Interface mutations in a nanobody designed against a bacterial polyketide cyclase family protein

The starting design is a 120-residue nanobody that sits mainly against a helical stretch of its target, a polyketide cyclase / dehydrase and lipid transport protein from Pseudomonadota. All structures and changes in binding are computed, not measured.

Target sequence: MSPRVHASHRIVVDAPVDKAFMFFTPAGEEWWVDGWKPAYVYPPDGRTESGMVFTTGEGDALTIWSLIDFDLEAHWSRYSRCTPASRTSIVDVRCVALDDSRTAVCVSYTVTALNAAGKAALKDFEGERFAAMIDDWADKIGKCRERLLAASIR

Starting design: QVQLQESGGGLVQPGGSLRLSCAASGFLLIHNVMSWVRQAPGEGREWVSSITGRSGKTFYAKSVKGRFTIARDNVKNTLYLLMDSLKSDDTAVYYCAKDGYGDPWELDSWGQGTQVTVSS

Folding the sequences together gives this model.
Amino acid sequence: MSPRVHASHRIVVDAPVDKAFMFFTPAGEEWWVDGWKPAYVYPPDGRTESGMVFTTGEGDALTIWSLIDFDLEAHWSRYSRCTPASRTSIVDVRCVALDDSRTAVCVSYTVTALNAAGKAALKDFEGERFAAMIDDWADKIGKCRERLLAASIR
Amino acid sequence: QVQLQESGGGLVQPGGSLRLSCAASGFLLIHNVMSWVRQAPGEGREWVSSITGRSGKTFYAKSVKGRFTIARDNVKNTLYLLMDSLKSDDTAVYYCAKDGYGDPWELDSWGQGTQVTVSS
């Protein structure tokens, strides 16, 4: 098995593109990801900006995130997410308006295993397994849609 | 506390059928991606099937598509795997799993597993 996989999947989110793009930030995900508890390293107030660093998880699940690129005009972002006990990933999010109220969101992962545990996990980022995980994001966002549209996500 | 308990495994002949069940407590199935994963002796973990939360979309590994059906009962909070046309390659311990809390790519909780053996 190759120590690296690449996967992408597209979903539709019922929000205007400028709003939808902000749903895929650490502050935005606090609204719709159950158990999402980022610990902000920089900036300490958690404001989303290029160069931002935060962590999630503990122990072997500890994950270090860096927001490498954050482009509000192109609606494109890139994260480095590293779980030192397992794997490191590049995560891309790109949003394109379908109309005034709907957005197509393409989520892409490139995952590199750091050890045997990471190699075992690579299967979760392939084919229909990956598609199932990303499709569920649309369900979770849909459940919170009214609150998300009203939120001031910074 | 999240708990998952699989049942319904057993010995079956090739071409036979089984229904696996997974009783969940401590969370609602309708809010989570739920998966069946299997592990044969000496093999790594193999993803079998998933069902998404509220939308209930189903996804299958190529090796089981057309033969296996994932389903859930939201009232009983129970996940099922209906297995038809079983082959010897399907012999494994089957686990149900909840996606990772705070990391949607990592399965967070697993049941104890139920053994499925397909032999003549």

Numbering runs sequentially along each chain, not by an antibody scheme. In the binder's CDR2, F59 rests on target E128, A131, A132 and D135, K57 forms a salt bridge with D135, and S55 hydrogen-bonds to D139. In CDR3, D103 pairs with target R81 and R87, while W105 lies against M133. Each mutant is made from and compared with the reference, the best design up to that point.

The complex with the binder bearing G102K+E106R is predicted to be tighter than with the starting design. Neither CDR3 position previously holds a steady contact. K102 now packs against target E29, W36 and W137 and forms a salt bridge with E29, while R106 stays unengaged. The contacts point to the lysine, but the mutations are not tested separately. Both enter the reference.

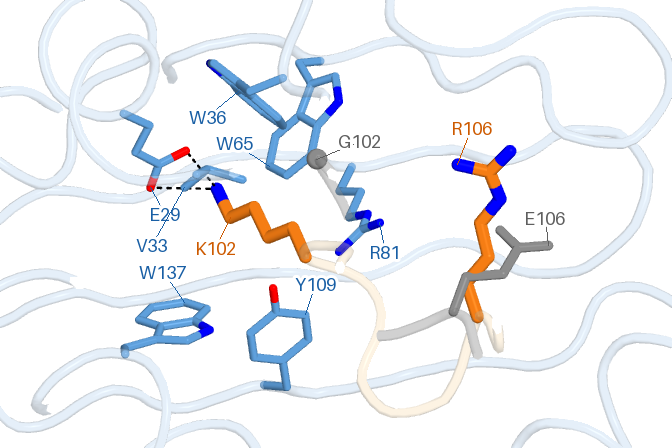
G102K+E106R, with old side chains in gray, new ones in orange, and target residues including E29, W36 and W137 in blue. Only one of the repeated predictions is pictured each time, with dashes for its possible hydrogen bonds; the description keeps to bonds found in a majority of the models.

The G53V+F59V mutant is expected to bind much less strongly. In the reference, the G53 backbone hydrogen-bonds to target D139 and F59 covers the helical surface from E128 to D135. The mutant cannot be placed reliably, so crowding at position 53 and loss of the ring are only possible causes.

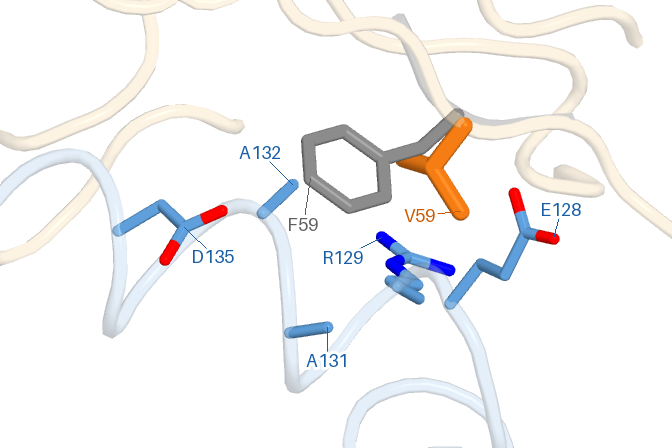
F59V laid onto the reference pose, beside target E128, A131, A132 and D135.

For G53A+Y101R, computed binding to the target deteriorates. A53 loses the backbone hydrogen bond to target D139, and R101 gives up the tyrosine's packing against target G35 for a glancing contact with M133. Either loss could be responsible.

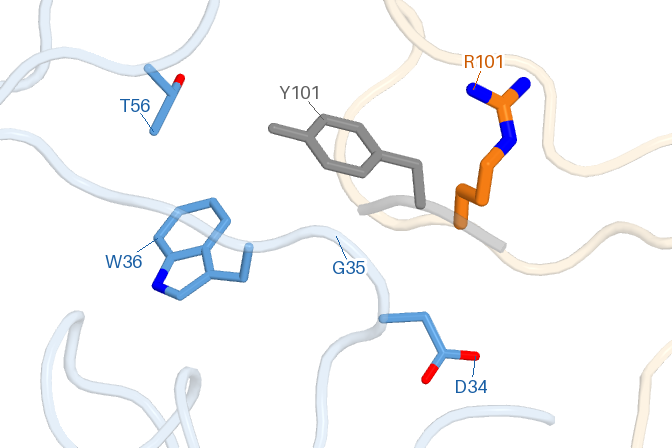
Y101R, with target D34, G35 and W36.

With K102L, predicted binding is essentially unaffected. Leucine gives up the salt bridge to target E29, and binder D103 loses its bridge to R81. In exchange, L102 packs against target Y109, M133 and W137, with a backbone hydrogen bond to R87. Hydrophobic contact appears to offset the lost charge pairing. The reference keeps K102.

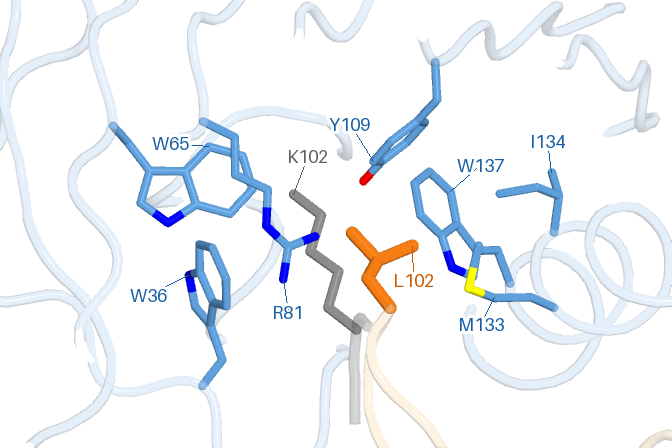
K102L among target residues including Y109, M133 and W137.

The H31D mutant is predicted to bind more tightly than the reference. The CDR1 histidine simply rests against target K143, whereas aspartate forms a salt bridge with it and a backbone hydrogen bond to K140. A negative charge seems to suit these lysines, even though binder Y101 loses its packing against target G35. H31D is carried forward.

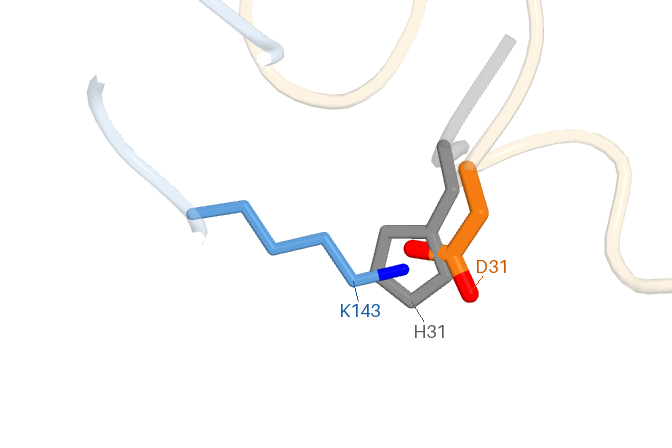
H31D beside target K143.

S35G is expected to make binding weaker. The binder's serine only grazes target R129, and glycine makes no lasting contact. So small a difference does not explain the result, although glycine may make the nanobody less rigid.

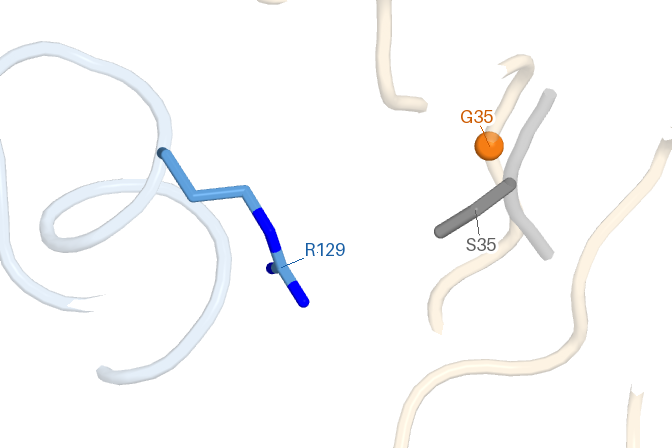
S35G, with target R129.

The complex formed with the D103W mutant is modelled as about as tight as the reference complex. Salt bridges to target R81 and R87 give way to packing against D124, F125, F130 and M133 and a backbone hydrogen bond to R81. The large ring plausibly recovers what the charge provided. D103 is retained.

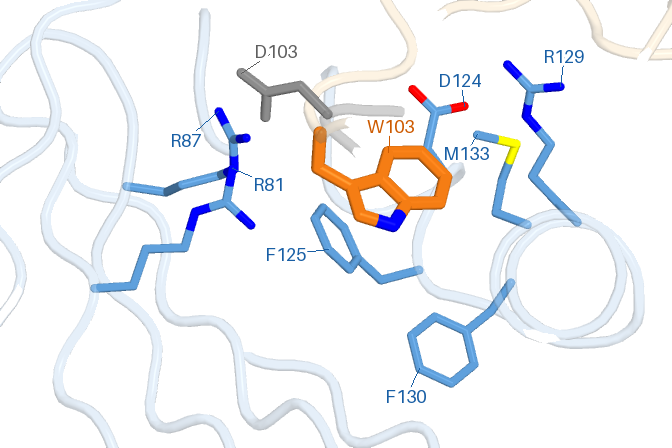
D103W, with target R81, R87, F125, F130 and M133.

The V33R mutant is predicted to bind more strongly. In the binder's CDR1, valine touches only target D136, while arginine extends across A132, M133 and D136. Binder D31 and T52 also gain packing against target K143 and D135, respectively. No salt bridge from R33 appears in this model, so its reach may matter as much as its charge. V33R joins the reference.

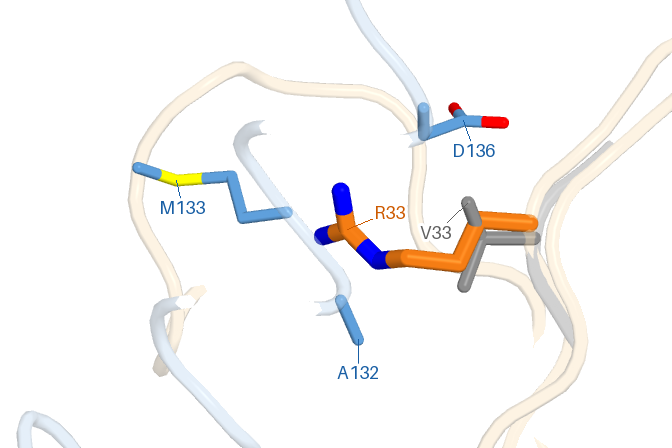
Binder mutation V33R, with target A132, M133 and D136.

For D31Y+K57M, computed binding deteriorates sharply. The mutations remove the charges that pair binder D31 with target K143 and binder K57 with target D135. Losing these salt bridges is a plausible cause, but the mutant has no dependable modelled position and the two effects cannot be separated.

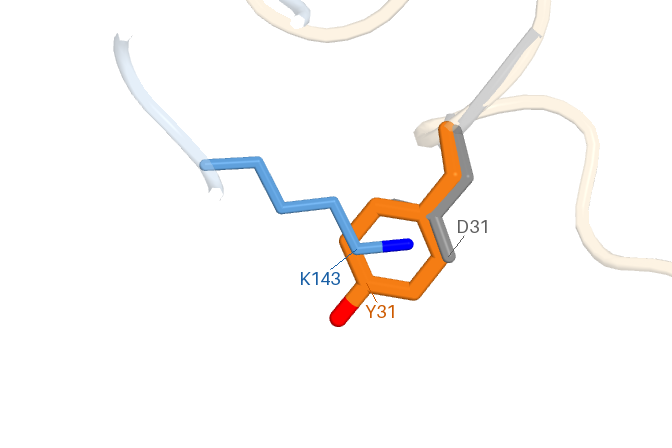
D31Y laid onto the reference pose, beside target K143.

With F59L, predicted binding suffers greatly. Leucine packs against target E128 and R129 but no longer covers A131, A132 or D135. The nanobody shifts, and despite some new contacts, binder D31, W47 and T52 lose interactions with target K140, E128 and D135, respectively. The flat ring, lying over small alanine side chains, appears to help seat the whole binder.

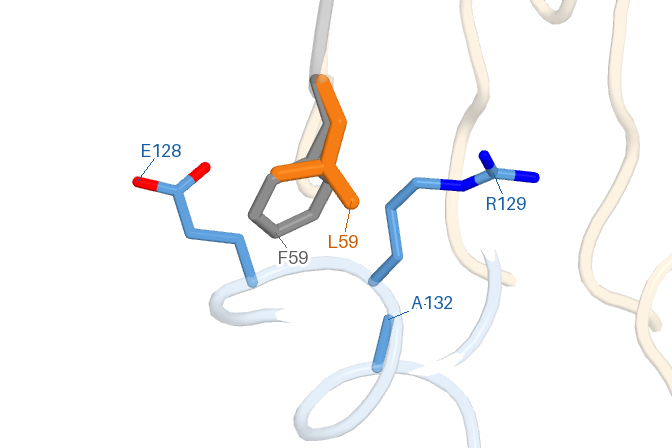
F59L, with the reference laid onto the new pose near target E128, R129 and A132.

The R54Y+D103M mutant is predicted to bind less tightly than the reference. Position 54 keeps its backbone hydrogen bond to target D139, but M103 loses the salt bridge to target R87 and only brushes R81 and R87. The contacts implicate position 103, although R54Y may contribute.

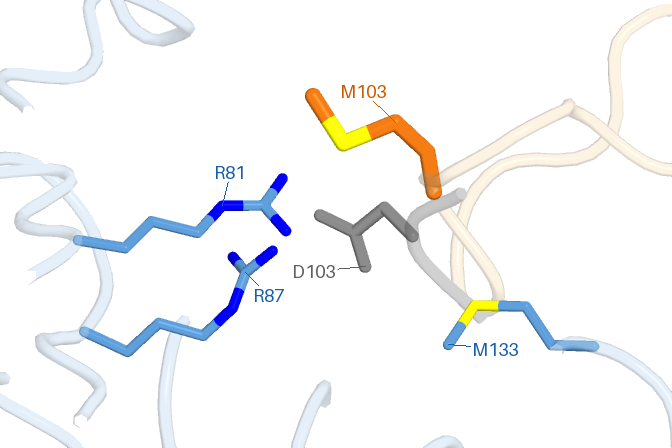
D103M, with target R81, R87 and M133.

S55K is expected to weaken binding. Lysine keeps the backbone hydrogen bond to target D139 but replaces the serine's side-chain hydrogen bond with packing. Although binder R33 and Y101 gain contacts elsewhere, a short, well-placed hydroxyl seems to serve this aspartate better than a long, flexible cation.

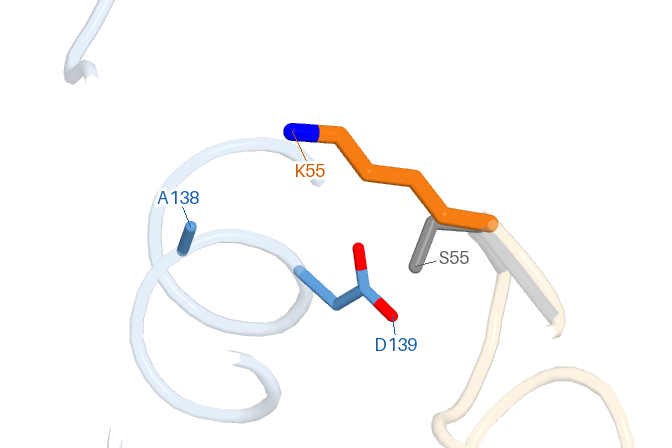
S55K beside target A138 and D139.

The complex with the binder bearing D103T is predicted to be looser than with the reference. Threonine loses the salt bridge to target R87 and scarcely reaches R81 or R87. Unlike tryptophan, it is presumably too small to compensate through packing.

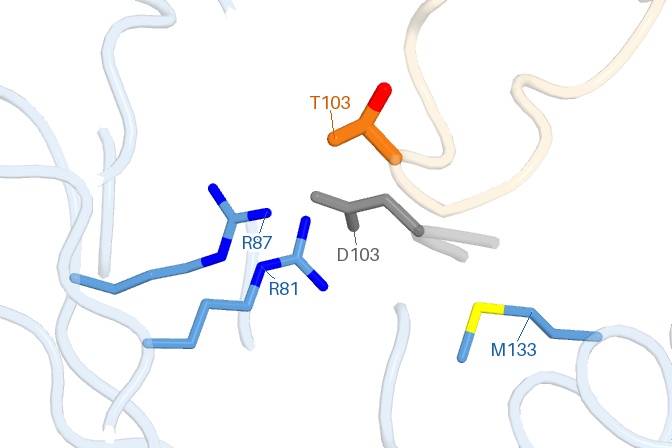
D103T, with target R81, R87 and M133.

The K57Y+D103Q mutant is expected to bind far less strongly. Neutral side chains replace those that form salt bridges with target D135 and R87, and no trustworthy pose emerges. The result fits a role for these charge pairs without showing which matters more.

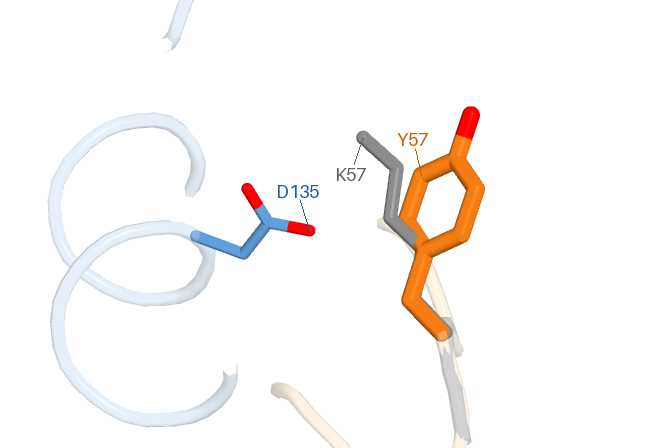
K57Y laid onto the reference pose, beside target D135.

For W105D+L107Y, predicted binding improves greatly. In the reference, W105 packs against target R87, A121, D124 and F125; aspartate stays against A121 and D124 and forms a salt bridge with R87. Where L107 hardly meets target R129, tyrosine packs against it and hydrogen-bonds to it. Binder R33 also gains a salt bridge to target D136, and Y101 gains hydrogen bonds to D34 and K140, though K102 leaves W137. Better polar matching of the target's arginines is a reasonable explanation, with neither mutation isolated. Both are carried forward.

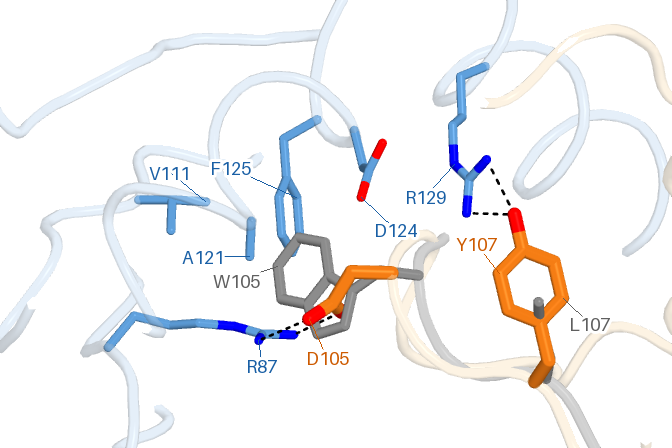
W105D+L107Y, with target R87, A121, D124, F125 and R129.

With S55K+Y107K, modelled binding suffers severely. K55 loses the serine's hydrogen bonding to target D139, and K107 replaces the tyrosine's contacts with a positive charge close to target R129. Binder Y101 also loses hydrogen bonds. S55K is already unfavorable alone in the previous reference, and repulsion at position 107 probably adds to the cost.

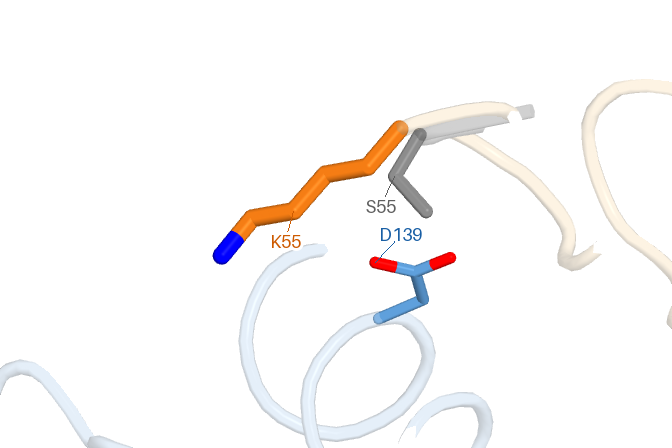
S55K from the S55K+Y107K mutant, beside target D139.

The K102R+P104A mutant is predicted to bind less tightly than the reference. R102 keeps the salt bridge to target E29 and adds packing against W137, but brings its charge near R81. A104 keeps the backbone hydrogen bond to target R129 while trading packing against M133 for R129. Binder Y101 loses its hydrogen bonds to target D34, W137 and K140. Repulsion, a more flexible loop without proline, or both may be responsible.

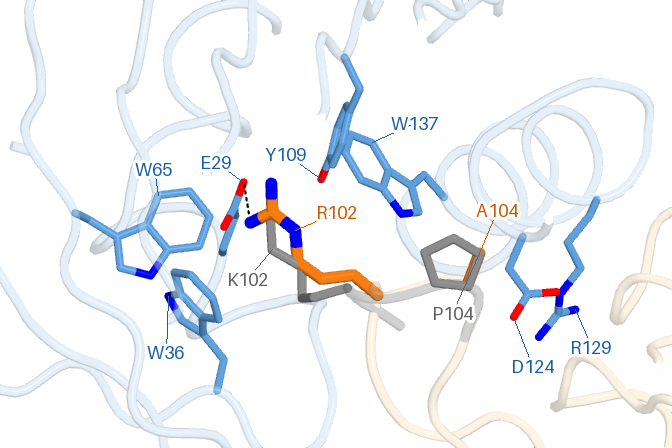
K102R+P104A, with target residues including E29, W36, D124, R129 and W137.

The best design overall carries H31D+V33R+G102K+W105D+E106R+L107Y. It has a confidently modelled interface and is predicted to bind far more strongly than the starting design.

Final design: QVQLQESGGGLVQPGGSLRLSCAASGFLLIDNRMSWVRQAPGEGREWVSSITGRSGKTFYAKSVKGRFTIARDNVKNTLYLLMDSLKSDDTAVYYCAKDGYKDPDRYDSWGQGTQVTVSS

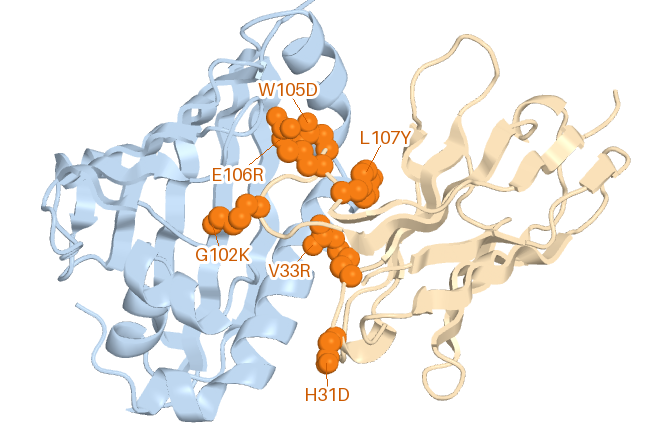
The whole final complex, with the target in pale blue, the binder in pale orange, and side chains that differ from the start as orange spheres.

Along the target's helical surface, the predictions favor an aromatic ring at binder position 59 over A131 and A132, a long arginine at 33 reaching D136, an acid at 31 facing K143, and a small hydroxyl at 55 for D139. They also favor keeping binder G53 and K57, which meet target D139 and D135, although that evidence comes only from double mutants.

In CDR3, the predictions favor aspartates at 103 and 105 near target R87 and tyrosine at 107 against R129, with the last two supported as a pair. Position 102 accepts lysine or leucine among the target's aromatic residues, and 103 tolerates tryptophan. Binder P104 is best left in place on the limited evidence, while R106, which ends up near the like charge of target R87, has no demonstrated benefit of its own. The changes to avoid are a smaller aliphatic residue at binder position 59, glycine at 35, lysine at 55, and removal of a salt bridge without compensating packing. Further positive charge beside target R81 or R129 also appears unfavorable.